The target is the manganese transport regulator from Bacillota.

Target sequence: MATEDFFTFSEYMKKEYDTLTASMEDYLEMIYRLSQQIGFTRIHELAKALNVQPPSATKMVQKLSELKFVNYEKYGIIILTDSGKTMGKYLLKRHNIIEGFFKVLGISDSVLEQTEKVEHTISNETVEYMEDFISFIQERPDIISDFDLFRKNRKNK

Starting nanobody, numbered sequentially along its chain: DVQLVESGGGLVQPGGSLRLSCAASGRTFSLYAMGWFRQAPGKAREFVVAINSEGETKDAVSLEGRFTISRDNAKNTVYLQINSLRPEDTAVYYCASDTSFIELLPFHERMYDYWGQGTLVTVSS

Predicted structure:
Amino acid sequence: MATEDFFTFSEYMKKEYDTLTASMEDYLEMIYRLSQQIGFTRIHELAKALNVQPPSATKMVQKLSELKFVNYEKYGIIILTDSGKTMGKYLLKRHNIIEGFFKVLGISDSVLEQTEKVEHTISNETVEYMEDFISFIQERPDIISDFDLFRKNRKNK
Amino acid sequence: DVQLVESGGGLVQPGGSLRLSCAASGRTFSLYAMGWFRQAPGKAREFVVAINSEGETKDAVSLEGRFTISRDNAKNTVYLQINSLRPEDTAVYYCASDTSFIELLPFHERMYDYWGQGTLVTVSS
């Protein structure tokens, strides 16, 4: 008889995330963003993008290198490994879906801040439902205006 | 911050064609979803066409396929090809970008974070 040894897709992705801190995720996501056009980024570019000091960025990049997500090369060059690309792409997609969901709701202030606060803890299954909802309304443009009217009527009461 | 600068607007004859350009700042351009909107005098801004980071596109059905978006990631530029121009196409055309919906095709203006100043297209009557 078999036990239940296999995780759902959501549980699998959560398990991979339990090996990374929130700070590590932010770094890896940003390295992915900055590497897209030319295949690499640099410590100073990363530190500027994250608003941290270069020595702090160097320490974290070395840690990510020990975990095999990046190769840290001469002259401060940072290159993602295949593992780093896979994880970075996922982290960016998750961030973008959550931020996009907030925008669809009509939130304009602090969208980025709210996204960054929740993205490290929200389940992958929830993110998938958020993505499906966004896709659903993209083919139904009147839903956004109907929702806005609904909200306006509630606020006026 | 992303800066967007449209160019290529001008006066055209009905039935003509025009290509608008939108130059974008930033080394992460290849991750952006990009879109074109337009605003005719006295009307609300309306969606024209979008392209995501993977190169998929979606246009407004009412425009009958006369508007085609493309992107050149090496030049950080998005283009809008407008064919079979009609007088009702007269409007200010805006380029917009969104770093959140990179795999989706955003169709609503509030989904876009950054906007250009616009370029005027006038189709003579």

All structures and binding outcomes here are computed predictions, not measurements.

If we swap in the T28->D/R110->S variant, does the binder hold onto the target any differently?

Prediction: Yes, it holds on far less well, and no reliable pose emerges. In CDR1, T28 rests against target R33. In CDR3, R110 forms a salt bridge with target D148 and hydrogen-bonds to the target backbone at K103 and V104. Serine lacks that charge and reach, a plausible cause, though T28->D may contribute.

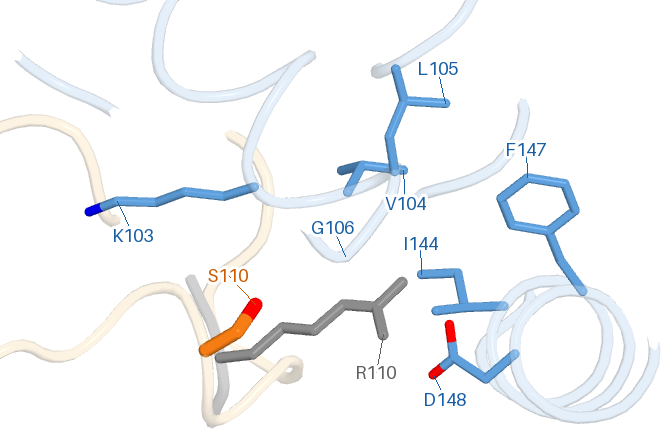
R110->S near target K103, V104 and D148, with the old side chain gray, the new one orange and target residues blue. These views use one predicted model apiece and draw its polar contacts as dashes; only those that persist from model to model count as bonds in the text.

Any binding penalty from F101->V/L104->V?

Prediction: None, and no bonus either. Both mutations shrink hydrophobic CDR3 side chains. Position 101 gives up packing on target G100 and only grazes target N96, while position 104 settles against target S135. The loss and gain may offset each other.

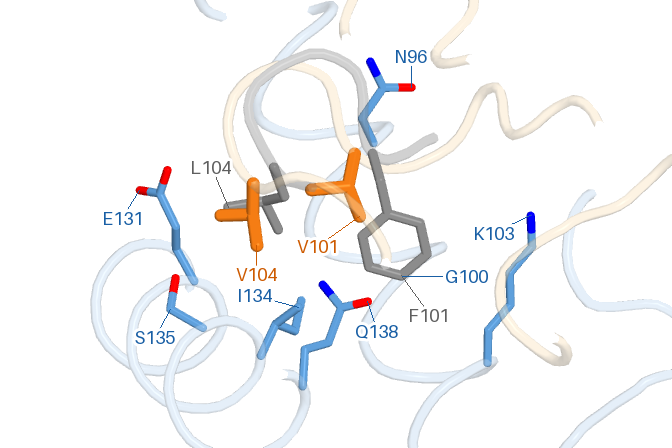
F101->V/L104->V near target N96, G100 and S135.

How would S100->V/F107->Y change the binder's engagement with the target?

Prediction: It leaves engagement about unchanged. In CDR3, valine trades serine's hydrogen bonds to target E99 and K103 for packing on target N96 and E99, so those bonds seem dispensable. Y107 keeps the contact with target P141 and hydrogen-bonds to the backbone of target Q138.

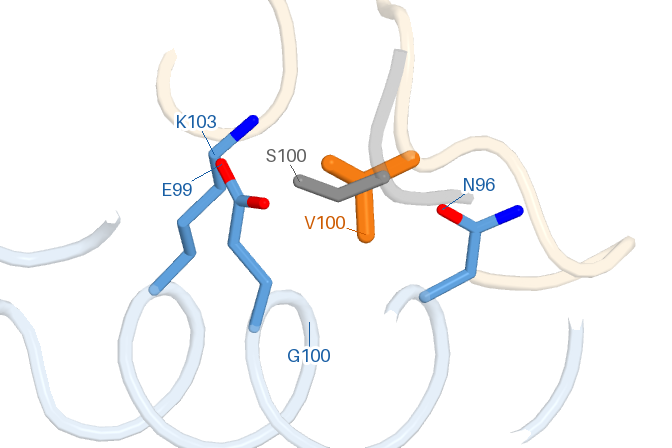
S100->V near target N96, E99 and K103.

Does the R110->D/D113->Y variant hold onto the target any differently?

Prediction: Yes, it loses hold badly, with no dependable pose. The mutations remove CDR3's salt bridges from R110 to target D148 and from D113 to target K103. Aspartate at 110 would also face a like charge, which probably adds to the damage.

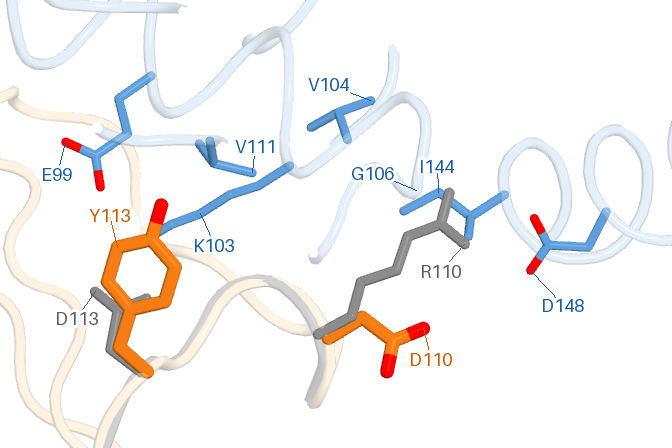
R110->D/D113->Y laid onto the earlier design's pose, near target E99, K103 and D148.

Any binding penalty from F101->W/L105->I?

Prediction: None; it's a bonus, and this variant becomes the parent sequence. W101 lies on target G100 as phenylalanine did, and a glycine plausibly leaves room for the broader ring. I105, like leucine, only brushes target Q138. Elsewhere, K58 in CDR2 gains a salt bridge to target E139, while binder F107 leaves target P141. Neither mutation can take sole credit.

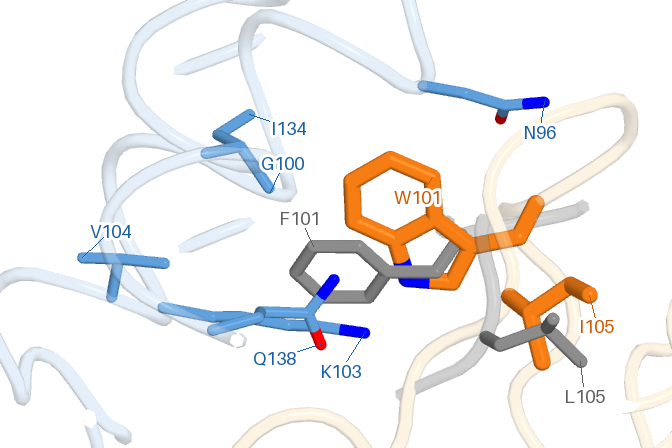
F101->W/L105->I near target G100 and Q138.

How would L31->N/W101->N change engagement with the target?

Prediction: It weakens engagement. In CDR1, L31 packs against target R33, Q36 and L92, where asparagine finds no lasting contact. N101 replaces ring packing with a backbone hydrogen bond to target N96, and binder K58 loses its salt bridge. Small polar groups probably cover these surfaces poorly.

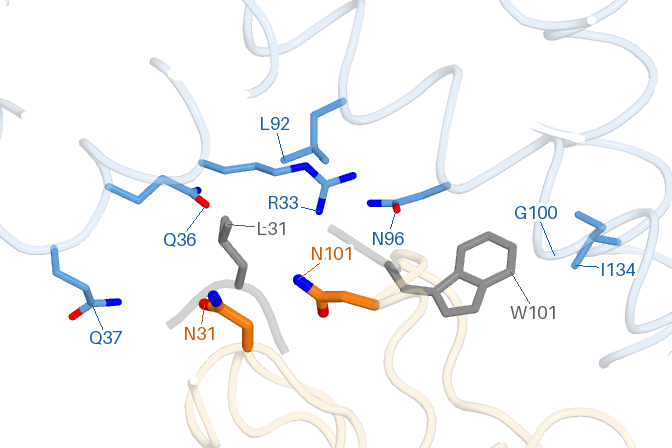
L31->N/W101->N near target R33, Q36, L92, N96 and G100.

If we swap in F29->L/I105->Y, does the binder hold on any differently?

Prediction: Yes, it loses hold. CDR1 position 29 gives up its faint touch on target Q37. Y105 packs on target I137, Q138 and I144 and bonds to the backbone of target P141, but the pose shifts and binder K58 loses its salt bridge. Accommodating the ring may cost more than its contacts return.

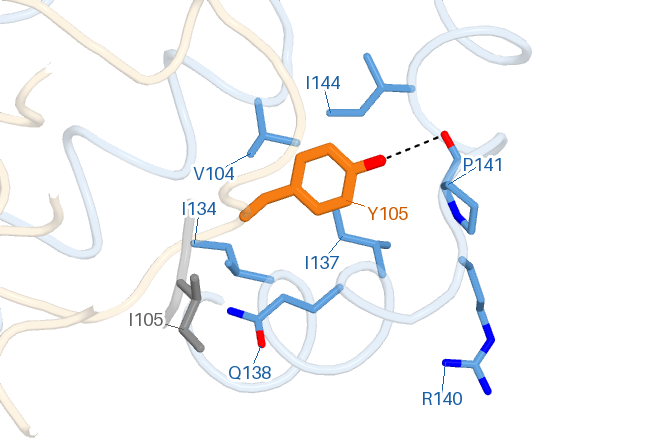
I105->Y, with the old binder laid onto the new pose, near target I137, Q138, P141 and I144.

Any binding penalty from T99->I/F107->A?

Prediction: None, and no bonus either. CDR3 position 99 makes no lasting target contact before or after. A107 stops packing on target E139 but keeps both its packing and its backbone hydrogen bond with target Q138, suggesting that the ring is unnecessary.

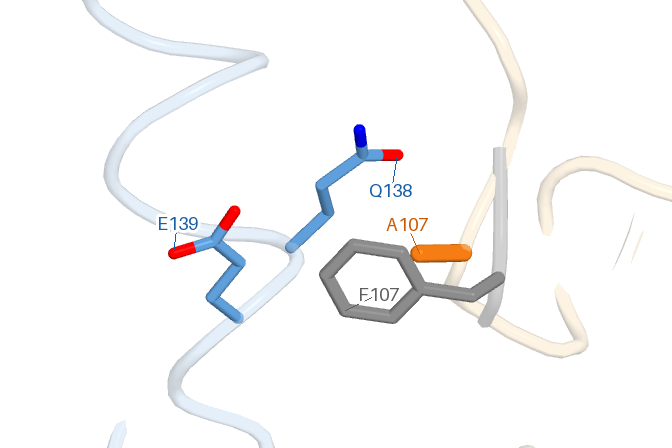
F107->A near target Q138 and E139.

How would K58->R/W101->Q/H108->Y change engagement?

Prediction: It weakens engagement. R58 exchanges the salt bridge with target E139 for a hydrogen bond to the target's Q138 backbone. Q101 leaves target G100 to bond with target Q36. In CDR3, Y108 extends histidine's contact with target I144 to I137, Q138 and P141, and the pose shifts. These gains apparently cannot replace the lost ring packing and charge pair.

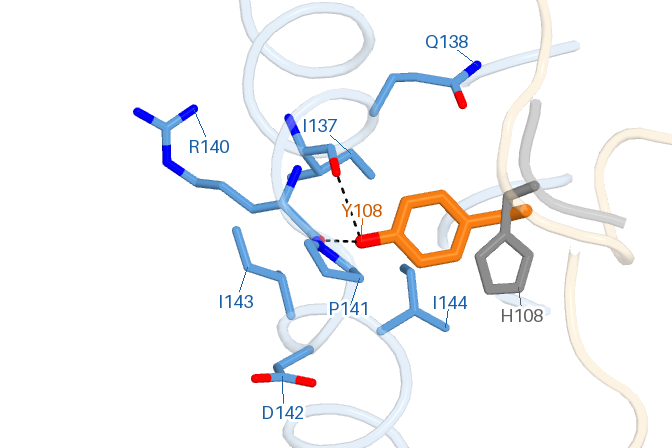
H108->Y near target I137, Q138, P141 and I144.

With E103->N/H108->V/R110->D, does the binder hold on any differently?

Prediction: Yes, far more weakly, and no credible pose remains. CDR3 loses the charges that pair E103 with target K93 and R110 with target D148, along with the histidine resting on target I144. Repulsion between binder D110 and target D148 is again a suspect.

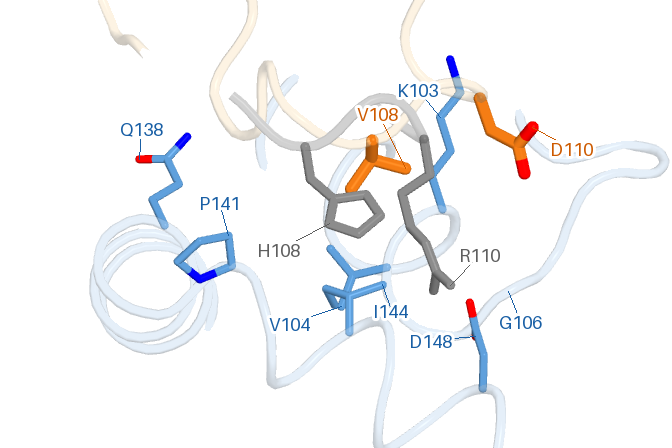
R110->D/H108->V near target V104, I144 and D148.

Any binding penalty from R27->Y/F107->T/H108->V?

Prediction: None, and no bonus either, although the pose shifts. CDR1 position 27 loses its salt bridge to target E45, which therefore seems expendable. T107 hydrogen-bonds with target Q138, and V108 packs on target Q138 and I144. Valine is tolerated here, pointing to the charge changes as the previous variant's problem.

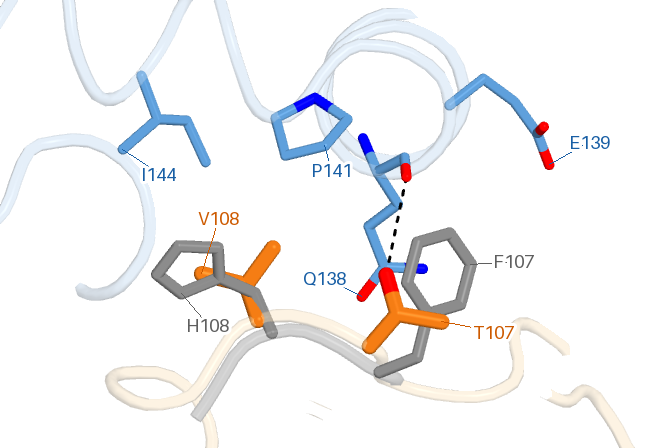
F107->T/H108->V near target Q138, E139 and I144.

How would S30->N/S100->K change engagement?

Prediction: It weakens engagement. CDR1 position 30 only skims target Q36 and Q37 either way. K100 keeps the backbone bond to target N96 and swaps packing there for packing and a salt bridge with target E99. The contacts do not explain the decline; lysine may be too long, or too near target K103.

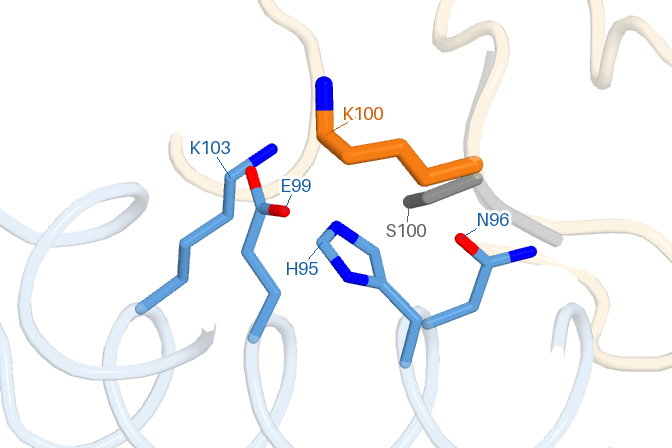
S100->K near target N96, E99 and K103.

If we swap in F29->H/S30->L/R110->K, is the binder's hold any different?

Prediction: Yes, it loses hold. H29 makes only glancing contact, L30 makes none that lasts, and neighboring L31 comes off target R33 and Q36. K110 keeps the salt bridge to target D148 but loses arginine's packing and backbone bond at target V104. Charge alone may not suffice, though the CDR1 mutations could also be responsible.

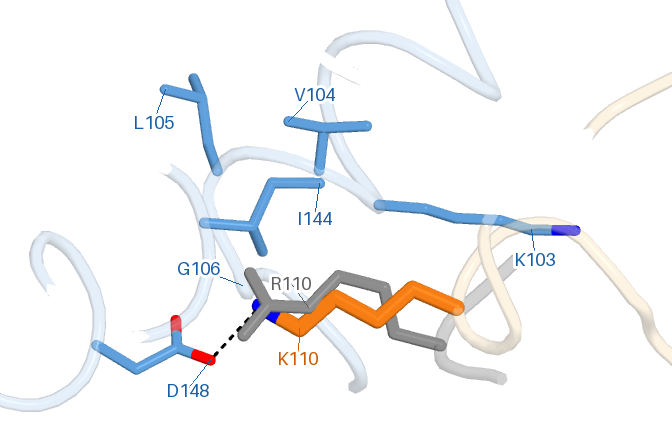
R110->K near target V104, I144 and D148.

Any binding penalty from F29->A/I102->E?

Prediction: Yes, a penalty. A29 packs on target Q37, but binder L31 slips off target R33 and Q36, and binder D98 loses its salt bridge to target K103. In CDR3, I102 lies against target K89 and K93, whereas glutamate hardly reaches K89. These lysines may offer this position their hydrocarbon stems more than their charges.

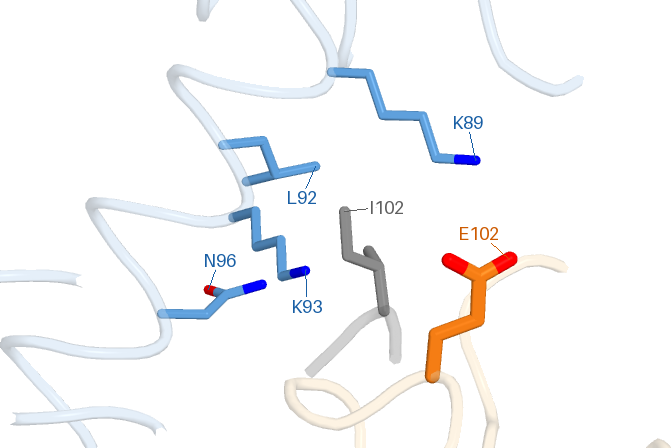
I102->E near target K89 and K93.

How would T99->I/S100->G/F107->A change engagement?

Prediction: It strengthens engagement, and this variant becomes the parent sequence. I99 takes over the backbone bond to target N96 from position 100, where glycine makes only light contact. Binder W101 gains packing on target N96, and A107 retains target Q138. Because T99->I/F107->A was neutral, S100->G makes the difference in this combination, perhaps by letting the loop settle closer.

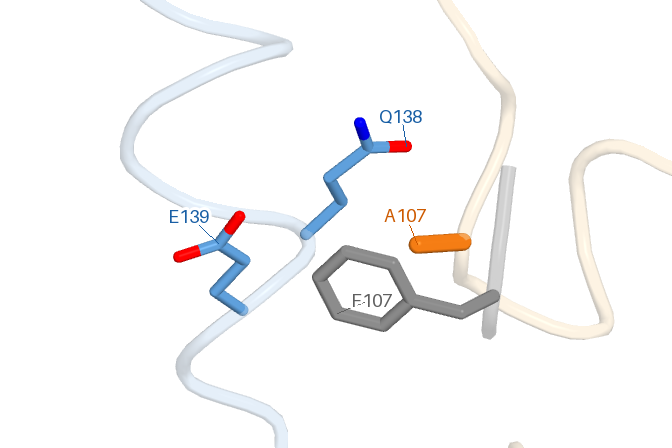
F107->A near target Q138 and E139.

Does the M111->L/Y112->F variant hold onto the target any differently?

Prediction: Yes, it holds on far better and becomes the parent sequence. In CDR3, M111 packs on target V104 and bonds through its backbone to target K103. L111 instead packs across target G100, V104 and Q138, suggesting that branched leucine fits this patch better. Position 112 has no lasting target contact either way but could act indirectly. Binder L31 also gains packing on target Y32, and framework N76 bonds to target Q37.

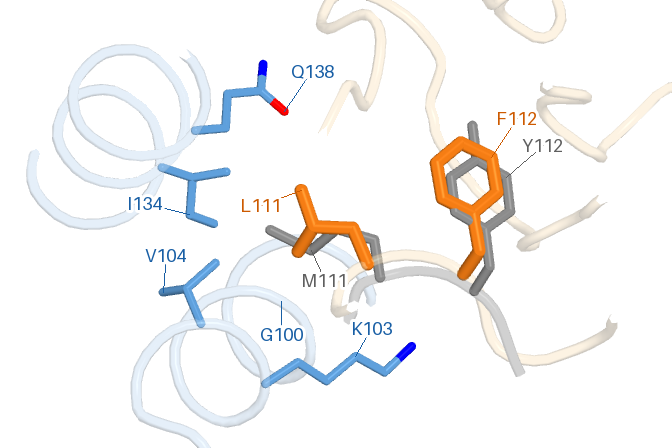
M111->L/Y112->F near target G100, V104 and Q138.

Any binding penalty from G100->L/P106->V?

Prediction: Yes, a large one. Binder L100 packs on target N96 and G100, while position 106 still just grazes target Q138. CDR1 loses its backbone bonds to target Q37 and its contact with target Y32. Replacing both a flexible glycine and a rigid proline may reshape CDR3 and disturb the wider fit.

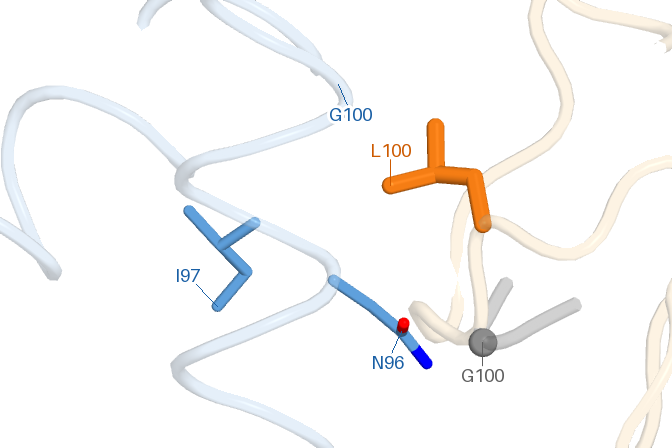
G100->L, with the old binder laid onto the new pose, near target N96, I97 and G100.

The best design overall carries T99->I/S100->G/F101->W/L105->I/F107->A/M111->L/Y112->F. It is predicted to bind far better than the starting nanobody, with a confidently modelled interface.

Final sequence: DVQLVESGGGLVQPGGSLRLSCAASGRTFSLYAMGWFRQAPGKAREFVVAINSEGETKDAVSLEGRFTISRDNAKNTVYLQINSLRPEDTAVYYCASDIGWIELIPAHERLFDYWGQGTLVTVSS

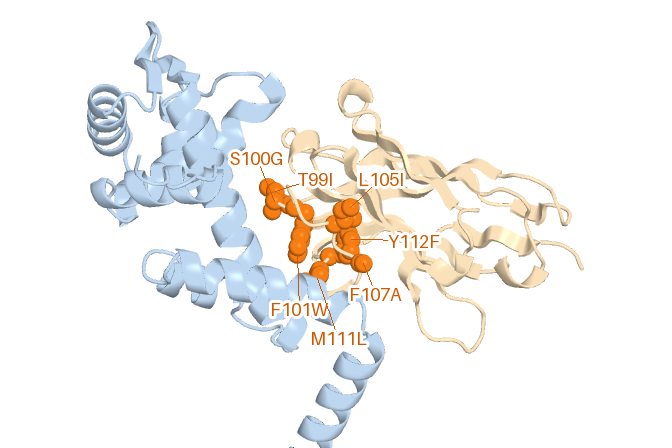
The whole final complex, with the target pale blue, the binder pale orange and side chains that differ from the start as orange spheres.

The predictions favor a binder that covers the target's helices with hydrophobic side chains: L31 against target Y32, R33, Q36 and L92; W101 against target N96 and I134; I102 against target K89; and L111 across target G100, V104 and Q138. They favor glycine at binder position 100, while a small side chain suffices at 107, whose backbone bonds to target Q138.

Among charged residues, the strongest case is for binder R110, which engages target D148 and the V104 backbone. Every replacement fares worse, though none is tested alone. The best design also pairs binder K58 with target E139, binder E103 with target K93, and binder D98 and D113 with target K103.

With the same caution about combined mutations, the predictions argue against an acid at binder position 102 or 110, polar replacements at 31 and 101, long side chains at 100, tyrosine at 105 or 108, and replacing F29. Extra contacts at one position often come with a poorer modelled fit overall.